The target is a START-like domain-containing protein.

Target sequence: MSEKVQFTLEYEVKSSPRILYSFISEPNGLAQWFADEVHYRDQVYSFKWDDGEEKKAKKVLAKENKQIRFAWLDGDEGYYFDMEISKDELTNDVALIITDFSRQENLKDRQLIWDNQIDTLLSVVGA

Starting antibody Fv: VH: QITLKESGPTLVKPTQTLTLTCTFSGFSLNTMDIGVSWIRQPPGKALEWLASILYNDYYFYNPSLKSRLTVTKDTSKNQVVLTMTNMDPVDTATYYCARGDKKILDYWGQGTLVTVSS VL: DIQMTQSPSSLSTSVGDRVTITCRASQDIFDDVAWYQQKPGKAPKLLIYDATKLQSGVASRFSGSGSGTDFTFTISSLQPEDVATYFCQQDKQPPLTFGQGTKLEIK

Predicted structure:
């Protein structure tokens, strides 16, 4: 019954696409900002947070240094989150573009969670 | 050399179930980030994506047809099978399978025309 | 669903001419566009991916440009073997959707 709506966030990141991609695509990179523990086993990513929440996903798209998409399992089938790296060739500005889904009433809370996670990402990539 | 080929019946009666097999060579569906997609093209009309199945067994279907479609794979035989129930004359089309690498459909089979009529 | 509106639906021009085909997406899809060529009776063939990148083995006269919602496919100098139908496709999100095609003929 509760349908999630798509939203997109964009963050400026002072990093190369290659370095940024390692932090958004590799388990040990994701564990530094996105989740407290990240494990990859039997083609399944497991993300764990200190509040006891655990979510599992499968990678359904990977374009090196450009994009990665994780599709949720276990009760959120059909929904995903996507991270795309955009580089302005003229200015060399790099942006991280996030596509995610949330119930309309939780949209602002979900955005705040992303803001906090990205703040951590920016500190670990040296921005 | 990457190839894909569709096989199955070319004539199906209304209400019957269509089963098409995509047999491929030159790649493995166990390779990371690889998938196989089914696409159809009714005569004189646009291409329509039907379903995809990925190396890690993730699958997705066109929502407008989801109740009628099943996609499965047999990696030991290099095959992907599409099943579509309750065929109707409007389903008459050329059916293609294609390899997906990062959602890019980079190699396509020759296609097989399936006609649905009494 | 993301709609891809392709134009023109058909085009007849001369060998050596520059050919331009456009696609418009119903929402921002960044550079997540591919272009395909389908010759009569043959399977589609990927030419361009990520809006601008040439697939390996594809002639350099083919090119793509655009971002966001407006995309362009160009043949810089039409050759006889380029007679085909051309399709754009968005790969931003499922369901994957295609333009309706542009049939290219030589006068």
């Amino acid at each position: 019954m509760s349908e999630k709506v798509q939203f997109t966030l964009e963050y400026e990141v002072k990093s190369s696409p290659r370095i940024l991609y390692s932090f958004i695509s590799e388990p040990n990179g994701l564990a530094q900002w996105f989740a407290d523990e990240v494990h990859y086993r039997d083609q399944v990513y497991s993300f764990k947070w200190d509040d006891g929440e655990e979510k599992k996903a499968k990678k359904v798209l990977a374009k090196e240094n450009k994009q990665i998409r994780f599709a949720w399992l276990d009760g959120d089938e059909g929904y995903y989150f996507d991270m795309e790296i955009s580089k302005d060739e003229l200015t060399n500005d790099v942006a991280l573009i996030i596509t995610d889904f949330s119930r309309q009433e939780n949209l602002k809370d979900r955005q705040l969670i992303w803001d906090n996670q990205i703040d951590t990402l920016l500190s670990v990539v040296g921005a | 050399q990457i190839t894909l080929k569709e096989s199955g019946p070319t004539l199906v009666k209304p209400t019957q179930t269509l089963t098409l097999t995509c047999t491929f060579s030159g790649f493995s569906l166990n390779t990371m980030d690889i998938g196989v997609s089914w696409i159809r093209q009714p005569p004189g009309k646009a291409l329509e994506w039907l379903a995809s199945i990925l190396y890690n067994d993730y699958y997705f279907y066109n929502p407008s047809l989801k109740s009628r479609l099943t996609v499965t794979k047999d990696t030991s035989k290099n095959q992907v099978v599409l099943t579509m129930t309750n065929m109707d004359p409007v389903d008459t089309a050329t059916y293609y399978c294609a390899r997906g690498d990062k959602k890019i459909l980079d190699y396509w089979g020759q296609g097989t025309l399936v006609t649905v009529s009494s | 669903d993301i709609q891809m509106t392709q134009s023109p639906s058909s085009l007849s021009t001369s060998v050596g001419d520059r050919v331009t085909i456009t696609c418009r997406a119903s929402q921002d899809i960044f550079d997540d566009v591919a272009w395909y060529q389908q010759k009569p009776g043959k399977a589609p063939k990927l030419l361009i991916y990520d809006a601008t990148k040439l697939q390996s083995g594809v002639a350099s006269r083919f090119s793509g440009s655009g971002s966001g919602t407006d995309f362009t496919f160009t043949i810089s100098s039409l050759q006889p073997e380029d007679v085909a139908t051309y399709f754009c496709q968005q790969d931003k999100q499922p369901p994957l959707t295609f333009g309706q095609g542009t049939k290219l003929e030589i006068k």

All structures and changes in binding described here are computed predictions, not measurements.

## Trial 1: heavy 54 and 58

The starting design receives heavy Leu54Phe and Tyr58Lys (numbering is sequential along each chain). Both original CDR-H2 residues rest on target Val60, and heavy Tyr58 also meets target Lys58 and Ala71.

With these mutations, the binder is predicted to bind much less avidly. The variant cannot be placed reliably on the target. Putting a lysine beside target Lys58 may cause repulsion, or the phenylalanine may crowd Val60. The start remains the working design.

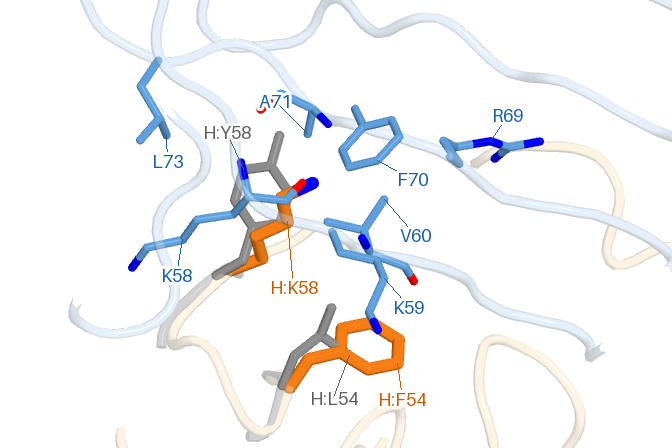
Heavy Tyr58Lys and Leu54Phe are overlaid on the earlier pose, with old side chains gray, new ones orange, and target residues, including Lys58, Val60 and Ala71, blue. Throughout, dashed lines are the polar contacts of just the one model drawn; only those that persist from model to model count as bonds in the text.

## Trial 2: heavy 58 and 102

Heavy Tyr58Trp enlarges the ring lying on target Lys58, Val60 and Ala71. Heavy Lys102Ile replaces a CDR-H3 residue that sits against target Ala62 and Lys63.

Tyr58Trp with Lys102Ile: a much worse binder, by prediction. No dependable pose emerges, so contacts cannot explain the loss or assign it to either mutation. Neither is kept.

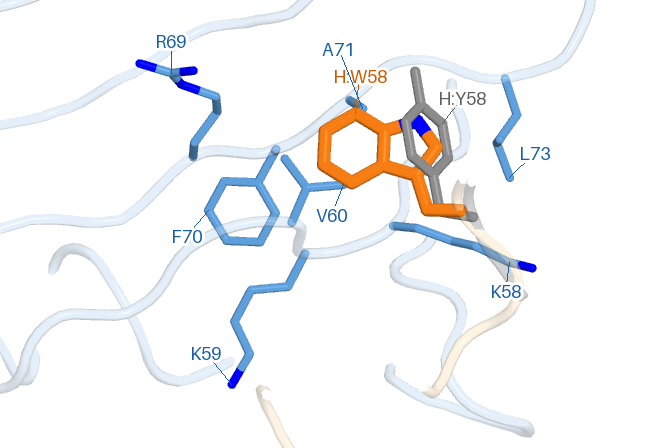
Heavy Tyr58Trp is overlaid on the earlier pose near target Lys58, Val60 and Ala71.

## Trial 3: heavy 56 and light 91

The mutations are heavy Asn56Trp and light Asp91Leu. Heavy Asn56 contacts target Gln43 and Lys58, hydrogen-bonding to Lys58 through its own backbone and also to the backbone of target Lys59. Light Asp91 forms a salt bridge with target Lys63.

Scored the double variant; predicted verdict strongly detrimental. Its binding geometry is uncertain, but neither hydrophobic replacement is likely to reproduce the original side chain's polar interactions. The working design stands.

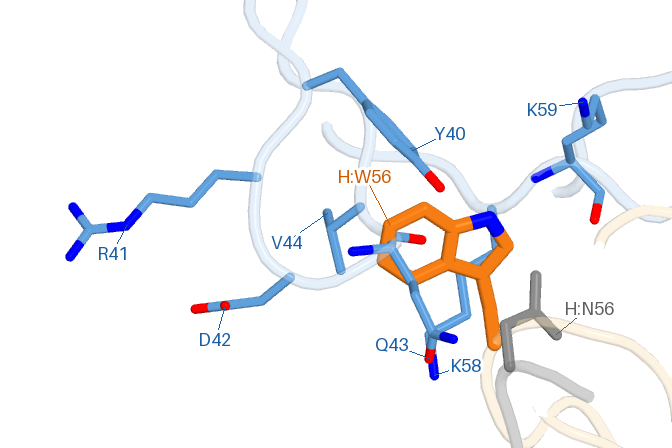
Heavy Asn56Trp is overlaid on the earlier pose beside target Gln43, Lys58 and Lys59.

## Trial 4: heavy 103 and light 30

Heavy Lys103Tyr replaces a residue that touches target Leu61 and lies near the like charge of target Arg69. Light Phe30Arg replaces a CDR-L1 ring resting on target Glu84 and Ile97.

With this pair, the binder is expected to hold the target far less avidly. There is no trustworthy pose from which to read a cause, and the pair is set aside.

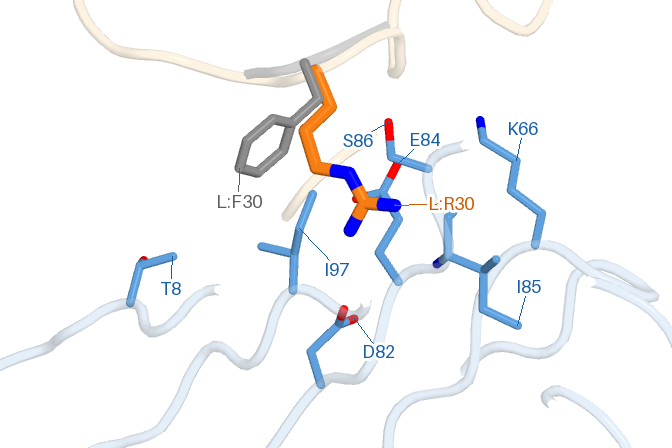
Light Phe30Arg is overlaid on the earlier pose near target Glu84 and Ile97.

## Trial 5: heavy 102 and light 92

Heavy Lys102Asn comes with light Lys92Arg. Heavy Lys102 leans on target Ala62 and Lys63. Light Lys92, in CDR-L3, forms a salt bridge with target Glu84, and its backbone hydrogen-bonds to target Arg69.

Lys102Asn with Lys92Arg: a better predicted binder. Heavy Asn102 hydrogen-bonds to the backbone of target Ala62 and contacts Leu61 and Lys63. Light Arg92 keeps both of the lysine's interactions, though its charge approaches target Arg69, and light Phe30 loses its packing against target Glu84. Trading a positive charge near target Lys63 for a hydrogen bond plausibly helps, but neither mutation is isolated. Both enter the working design.

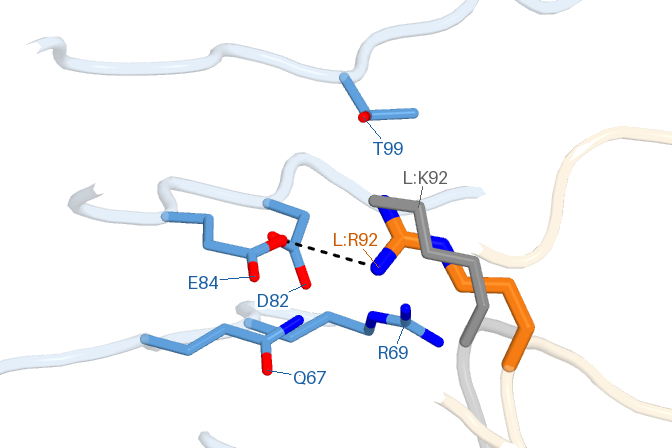
Light Lys92Arg is shown with target Gln67, Arg69 and Glu84.

## Trial 6: heavy 103

Heavy Lys103Tyr is now tried alone. In the working design, this lysine holds its positive charge close to target Arg69.

Scored the Lys103Tyr variant; predicted verdict strongly beneficial. The tyrosine lies against target Leu61 and hydrogen-bonds to the backbone of Val60. It probably helps by relieving repulsion while offering this strand both a nonpolar face and a polar partner. The mutation is carried forward.

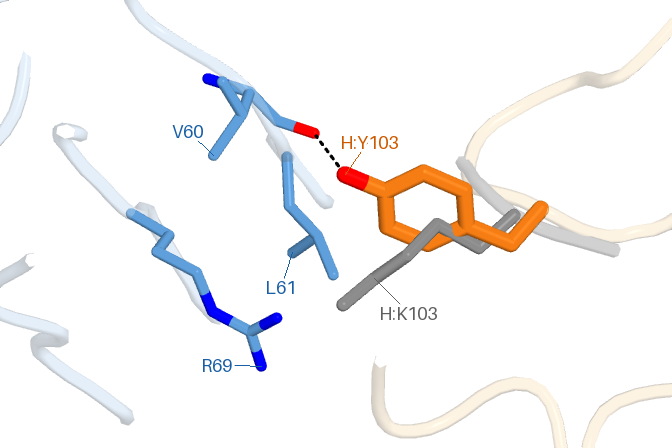
Heavy Lys103Tyr is shown with target Val60, Leu61 and Arg69.

## Trial 7: light 92

Light Arg92Asn shortens and neutralizes a residue that pairs with target Glu84. The arginine also sits near the like charge of target Arg69, to which its backbone hydrogen-bonds.

With Arg92Asn, the binder is modelled to bind much less avidly. The backbone bond survives, but the salt bridge disappears. Attraction to target Glu84 apparently outweighs any repulsion from Arg69, and light Arg92 stays.

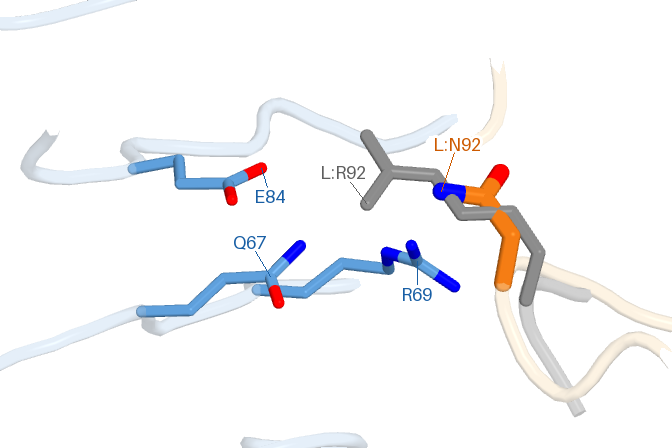
Light Arg92Asn appears beside target Gln67, Arg69 and Glu84.

## Trial 8: heavy 54 and 102

Heavy Leu54Ile moves the branch point of a side chain resting on target Val60. Heavy Asn102Phe replaces the amide that bonds to the backbone of target Ala62 and touches Lys63.

Leu54Ile with Asn102Phe: a far worse binder in the prediction. Heavy Ile54 makes no consistent contact, while heavy Phe102 covers target Val60, Leu61 and Ala62 without the hydrogen bond. Either loss could be responsible, and both mutations are dropped.

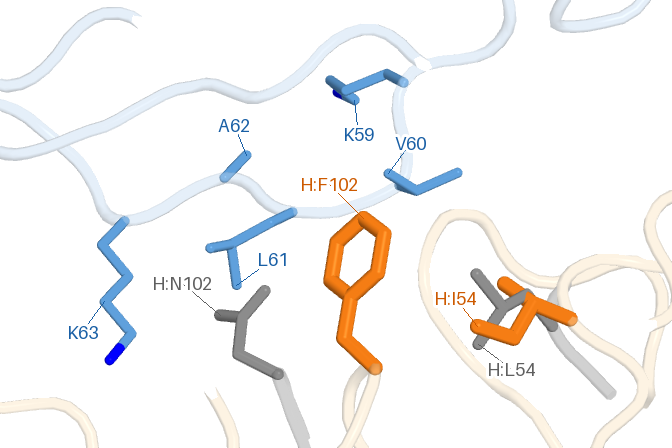
Heavy Asn102Phe and Leu54Ile are shown along target Lys59 to Lys63.

## Trial 9: heavy 102 and 103

Heavy Asn102Trp and Tyr103Met change neighbors that hydrogen-bond to the target backbone at Ala62 and Val60 and touch target Lys63 and Leu61, respectively.

Scored this variant; computed verdict detrimental. The tryptophan spans target Lys59 to Ala62 and keeps a bond to the Ala62 backbone, but the methionine finds no stable contact. Heavy Met32 and Asn56 also lose packing against target Lys59 and Lys58. The larger ring seemingly cannot repay these losses, and the working design is unchanged.

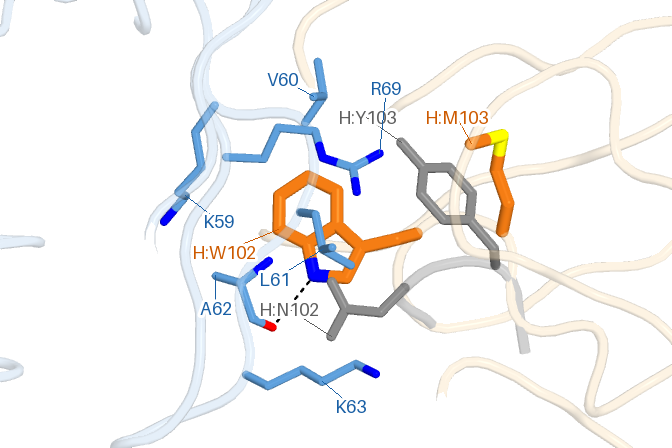
Heavy Asn102Trp and Tyr103Met appear with target Lys59 to Lys63 and Arg69.

## Trial 10: heavy 102 and light 92

Heavy Asn102Leu removes the amide bonded to the target Ala62 backbone. Light Arg92Lys restores the starting residue where arginine engages target Glu84 and Arg69.

With both mutations, predicted binding is far weaker. The leucine touches target Leu61 and Ala62 without a hydrogen bond, and the lysine keeps only the Glu84 salt bridge. Elsewhere, light Asp50 switches from target Lys63 to Lys66, light Asp32 and Asp91 gain contacts with Lys63, and heavy Met32 and Tyr58 slip off target Lys59 and Leu73. The missing Ala62 bond is a plausible cause, though so much rearrangement blurs the reading. Neither mutation is retained.

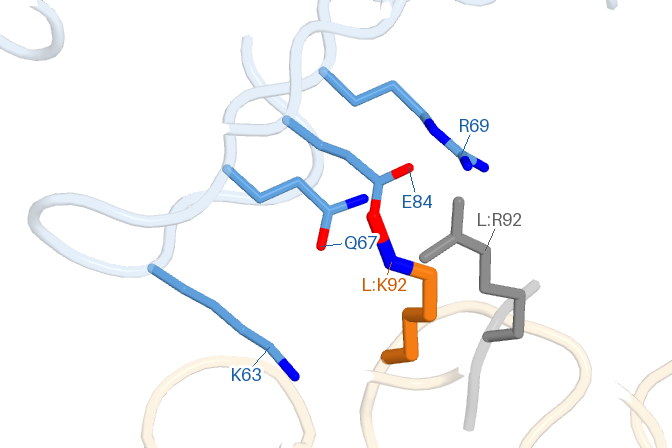
Light Arg92Lys is shown with target Lys63, Arg69 and Glu84.

## Trial 11: heavy 56

Heavy Asn56Asp puts a charge on the residue that fits against target Gln43 and Lys58 and hydrogen-bonds with Lys58 and the Lys59 backbone.

Asn56Asp: a much worse binder, as computed. No reliable pose is found. An acid might seem suited to the nearby target lysines, but its side chain cannot donate a hydrogen bond, which a backbone carbonyl may require here. The asparagine stays.

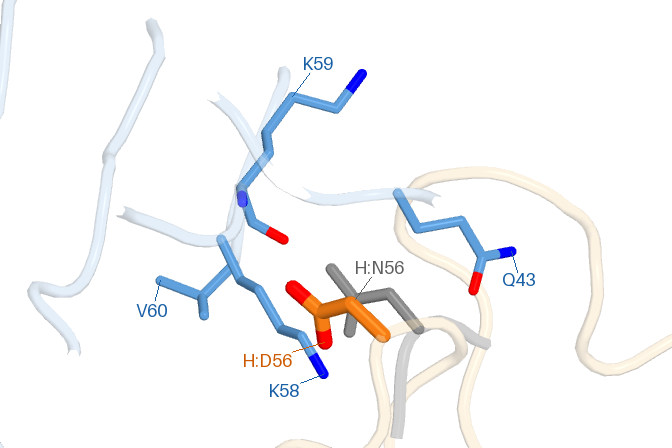
Heavy Asn56Asp is overlaid on the earlier pose near target Gln43, Lys58 and Lys59.

## Trial 12: heavy 32 and light 30

Heavy Met32Ala trims a CDR-H1 side chain lying against target Lys59. Light Phe30Arg replaces a ring that now only grazes target Glu84.

Scored the paired variant; predicted verdict beneficial. Light Arg30 presses against target Glu84 and forms a salt bridge with it. Heavy Ala32 hardly reaches target Lys59, while heavy Tyr55 gains contact with target Gln43. The added charge pair is a likely contributor, although the alanine's share is unknown. Both join the working design, which now includes the two mutations of trial 4. Their effect seems to depend on the surrounding sequence.

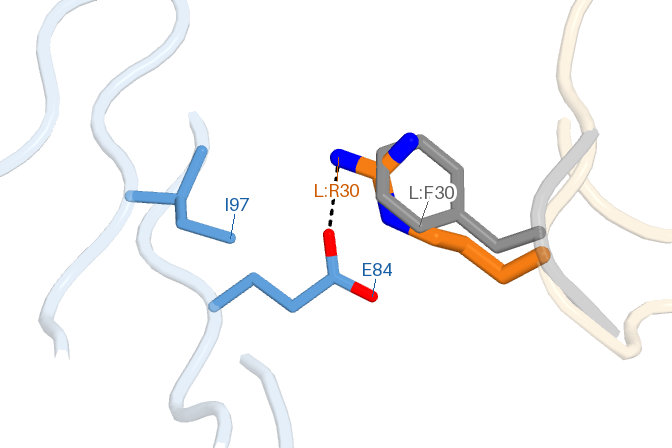
Light Phe30Arg is shown with target Glu84 and Ile97.

## Trial 13: light 93

Light Gln93Trp enlarges a CDR-L3 residue that just brushes target Arg69 and Tyr80.

With Gln93Trp, the prediction is that the binder may well bind less avidly. The tryptophan contacts target Val60, Arg69 and Tyr80, and heavy Asn102 gains target Leu61, while heavy Tyr55 leaves target Gln43. These contacts do not readily explain the decline. The glutamine is retained.

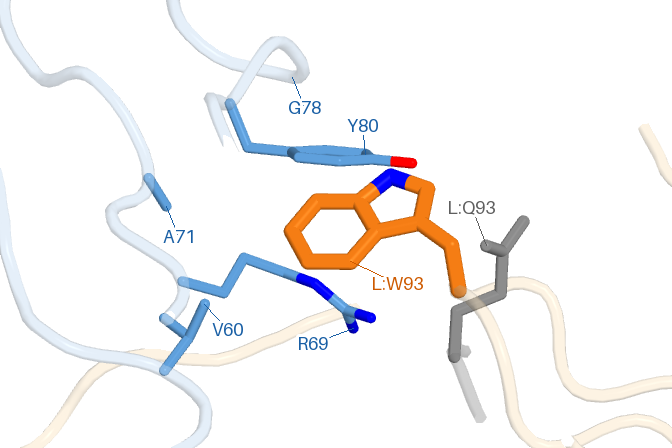
Light Gln93Trp appears among target Val60, Arg69 and Tyr80.

## Trial 14: heavy 54 and 103

Heavy Leu54Ile is paired with heavy Tyr103Phe. Both original residues touch target Val60, and the tyrosine also bonds to its backbone and rests on target Leu61.

Leu54Ile with Tyr103Phe: a worse predicted binder. The isoleucine still reaches Val60, but the phenylalanine keeps only the Leu61 contact. Heavy Tyr55 gains a bond to the target Lys59 backbone, and heavy Asn102 meets Leu61. Losing the tyrosine hydroxyl probably matters, though the isoleucine may contribute. Neither is carried forward.

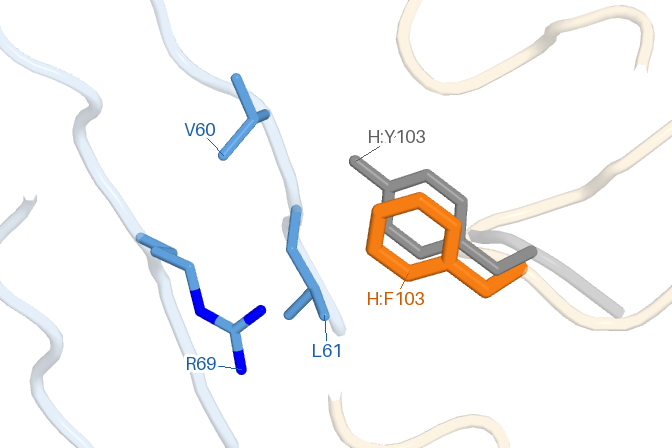
Heavy Tyr103Phe is shown with target Val60, Leu61 and Arg69.

## Trial 15: light 32 and 92

Light Asp32Glu lengthens an acid paired with target Lys63. Light Arg92Asn replaces a residue that pairs with target Glu84 and bonds through its backbone to target Arg69.

Scored this combination; predicted verdict detrimental. The Lys63 salt bridge and the backbone bond persist, but light Asn92 has no bridge to Glu84. Trial 7 suggests that this loss is the main cost, even with light Arg30 present. The working design stands.

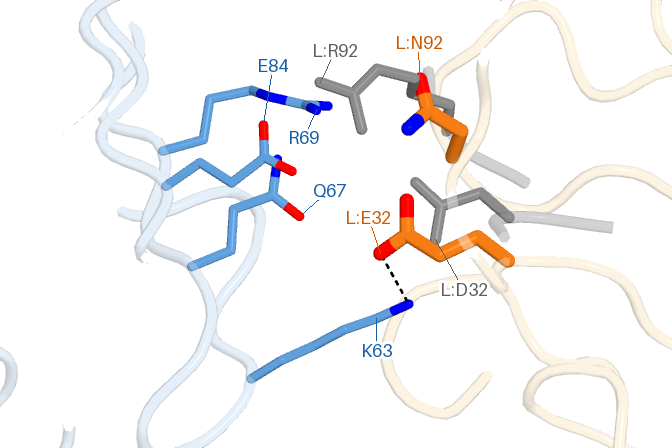
Light Arg92Asn and Asp32Glu appear with target Lys63, Arg69 and Glu84.

## Trial 16: heavy 32 and 57

Heavy Ala32Trp and Asp57Gln alter residues in only marginal contact with target Lys59 and Lys58, respectively.

With these mutations, the binder is expected to bind far less avidly, and its placement is unresolved. The tryptophan may be too bulky, or removing an acid may weaken attraction to this lysine-rich strand. Neither is kept.

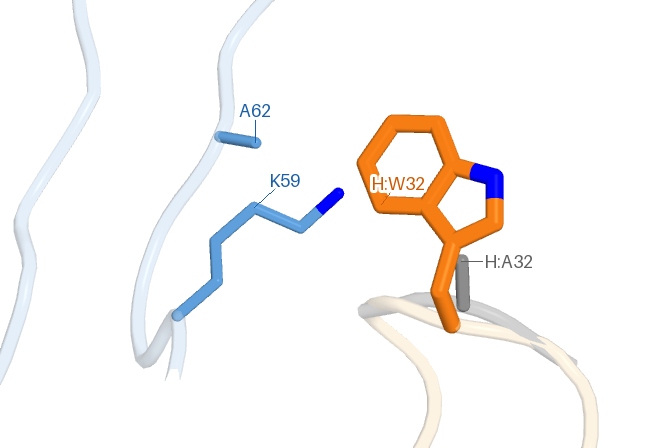
Heavy Ala32Trp is overlaid on the earlier pose near target Lys59 and Ala62.

## The best design and what the target favors

The working design from trial 12 ranks highest in the series, with a confidently modelled interface and far better predicted binding than the start. It carries heavy Met32Ala, Lys102Asn and Lys103Tyr, and light Phe30Arg and Lys92Arg.

Final design: VH: QITLKESGPTLVKPTQTLTLTCTFSGFSLNTADIGVSWIRQPPGKALEWLASILYNDYYFYNPSLKSRLTVTKDTSKNQVVLTMTNMDPVDTATYYCARGDNYILDYWGQGTLVTVSS VL: DIQMTQSPSSLSTSVGDRVTITCRASQDIRDDVAWYQQKPGKAPKLLIYDATKLQSGVASRFSGSGSGTDFTFTISSLQPEDVATYFCQQDRQPPLTFGQGTKLEIK

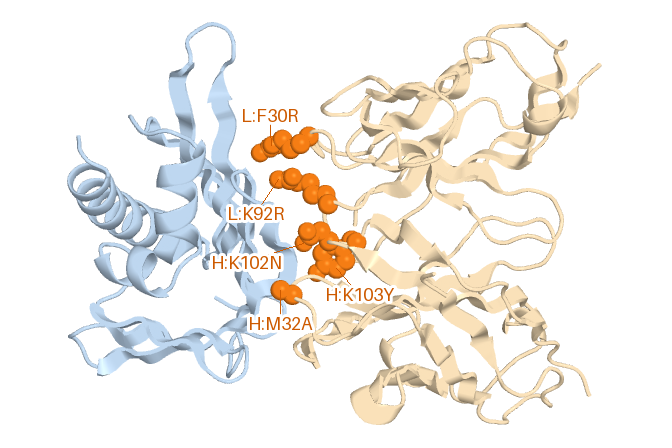
The final complex is shown with the target pale blue, the binder pale orange, and side chains that differ from the start as orange spheres.

The predictions favor a heavy chain that hydrogen-bonds to the backbone of the target strand running from Lys58 to Lys63. Heavy Asn56 serves target Lys59, heavy Tyr103 serves Val60, and heavy Asn102 serves Ala62, all with neutral polar side chains. Single mutations support the first two choices, while the third rests on paired changes. Heavy Leu54, Tyr58 and Phe60 add hydrophobic cover around target Val60, and a small residue suffices at heavy 32.

Charged target residues are met with opposite charges: heavy Asp33 for target Lys59, light Asp32 and Asp50 for target Lys63, and light Arg30 and Arg92 for target Glu84.

The predictions discourage an acid at heavy 56, a lysine at heavy 103, a short neutral residue at light 92 and a tryptophan at light 93. Variants that give up hydrogen bonds to the target backbone rank lower, even when they add hydrophobic contact.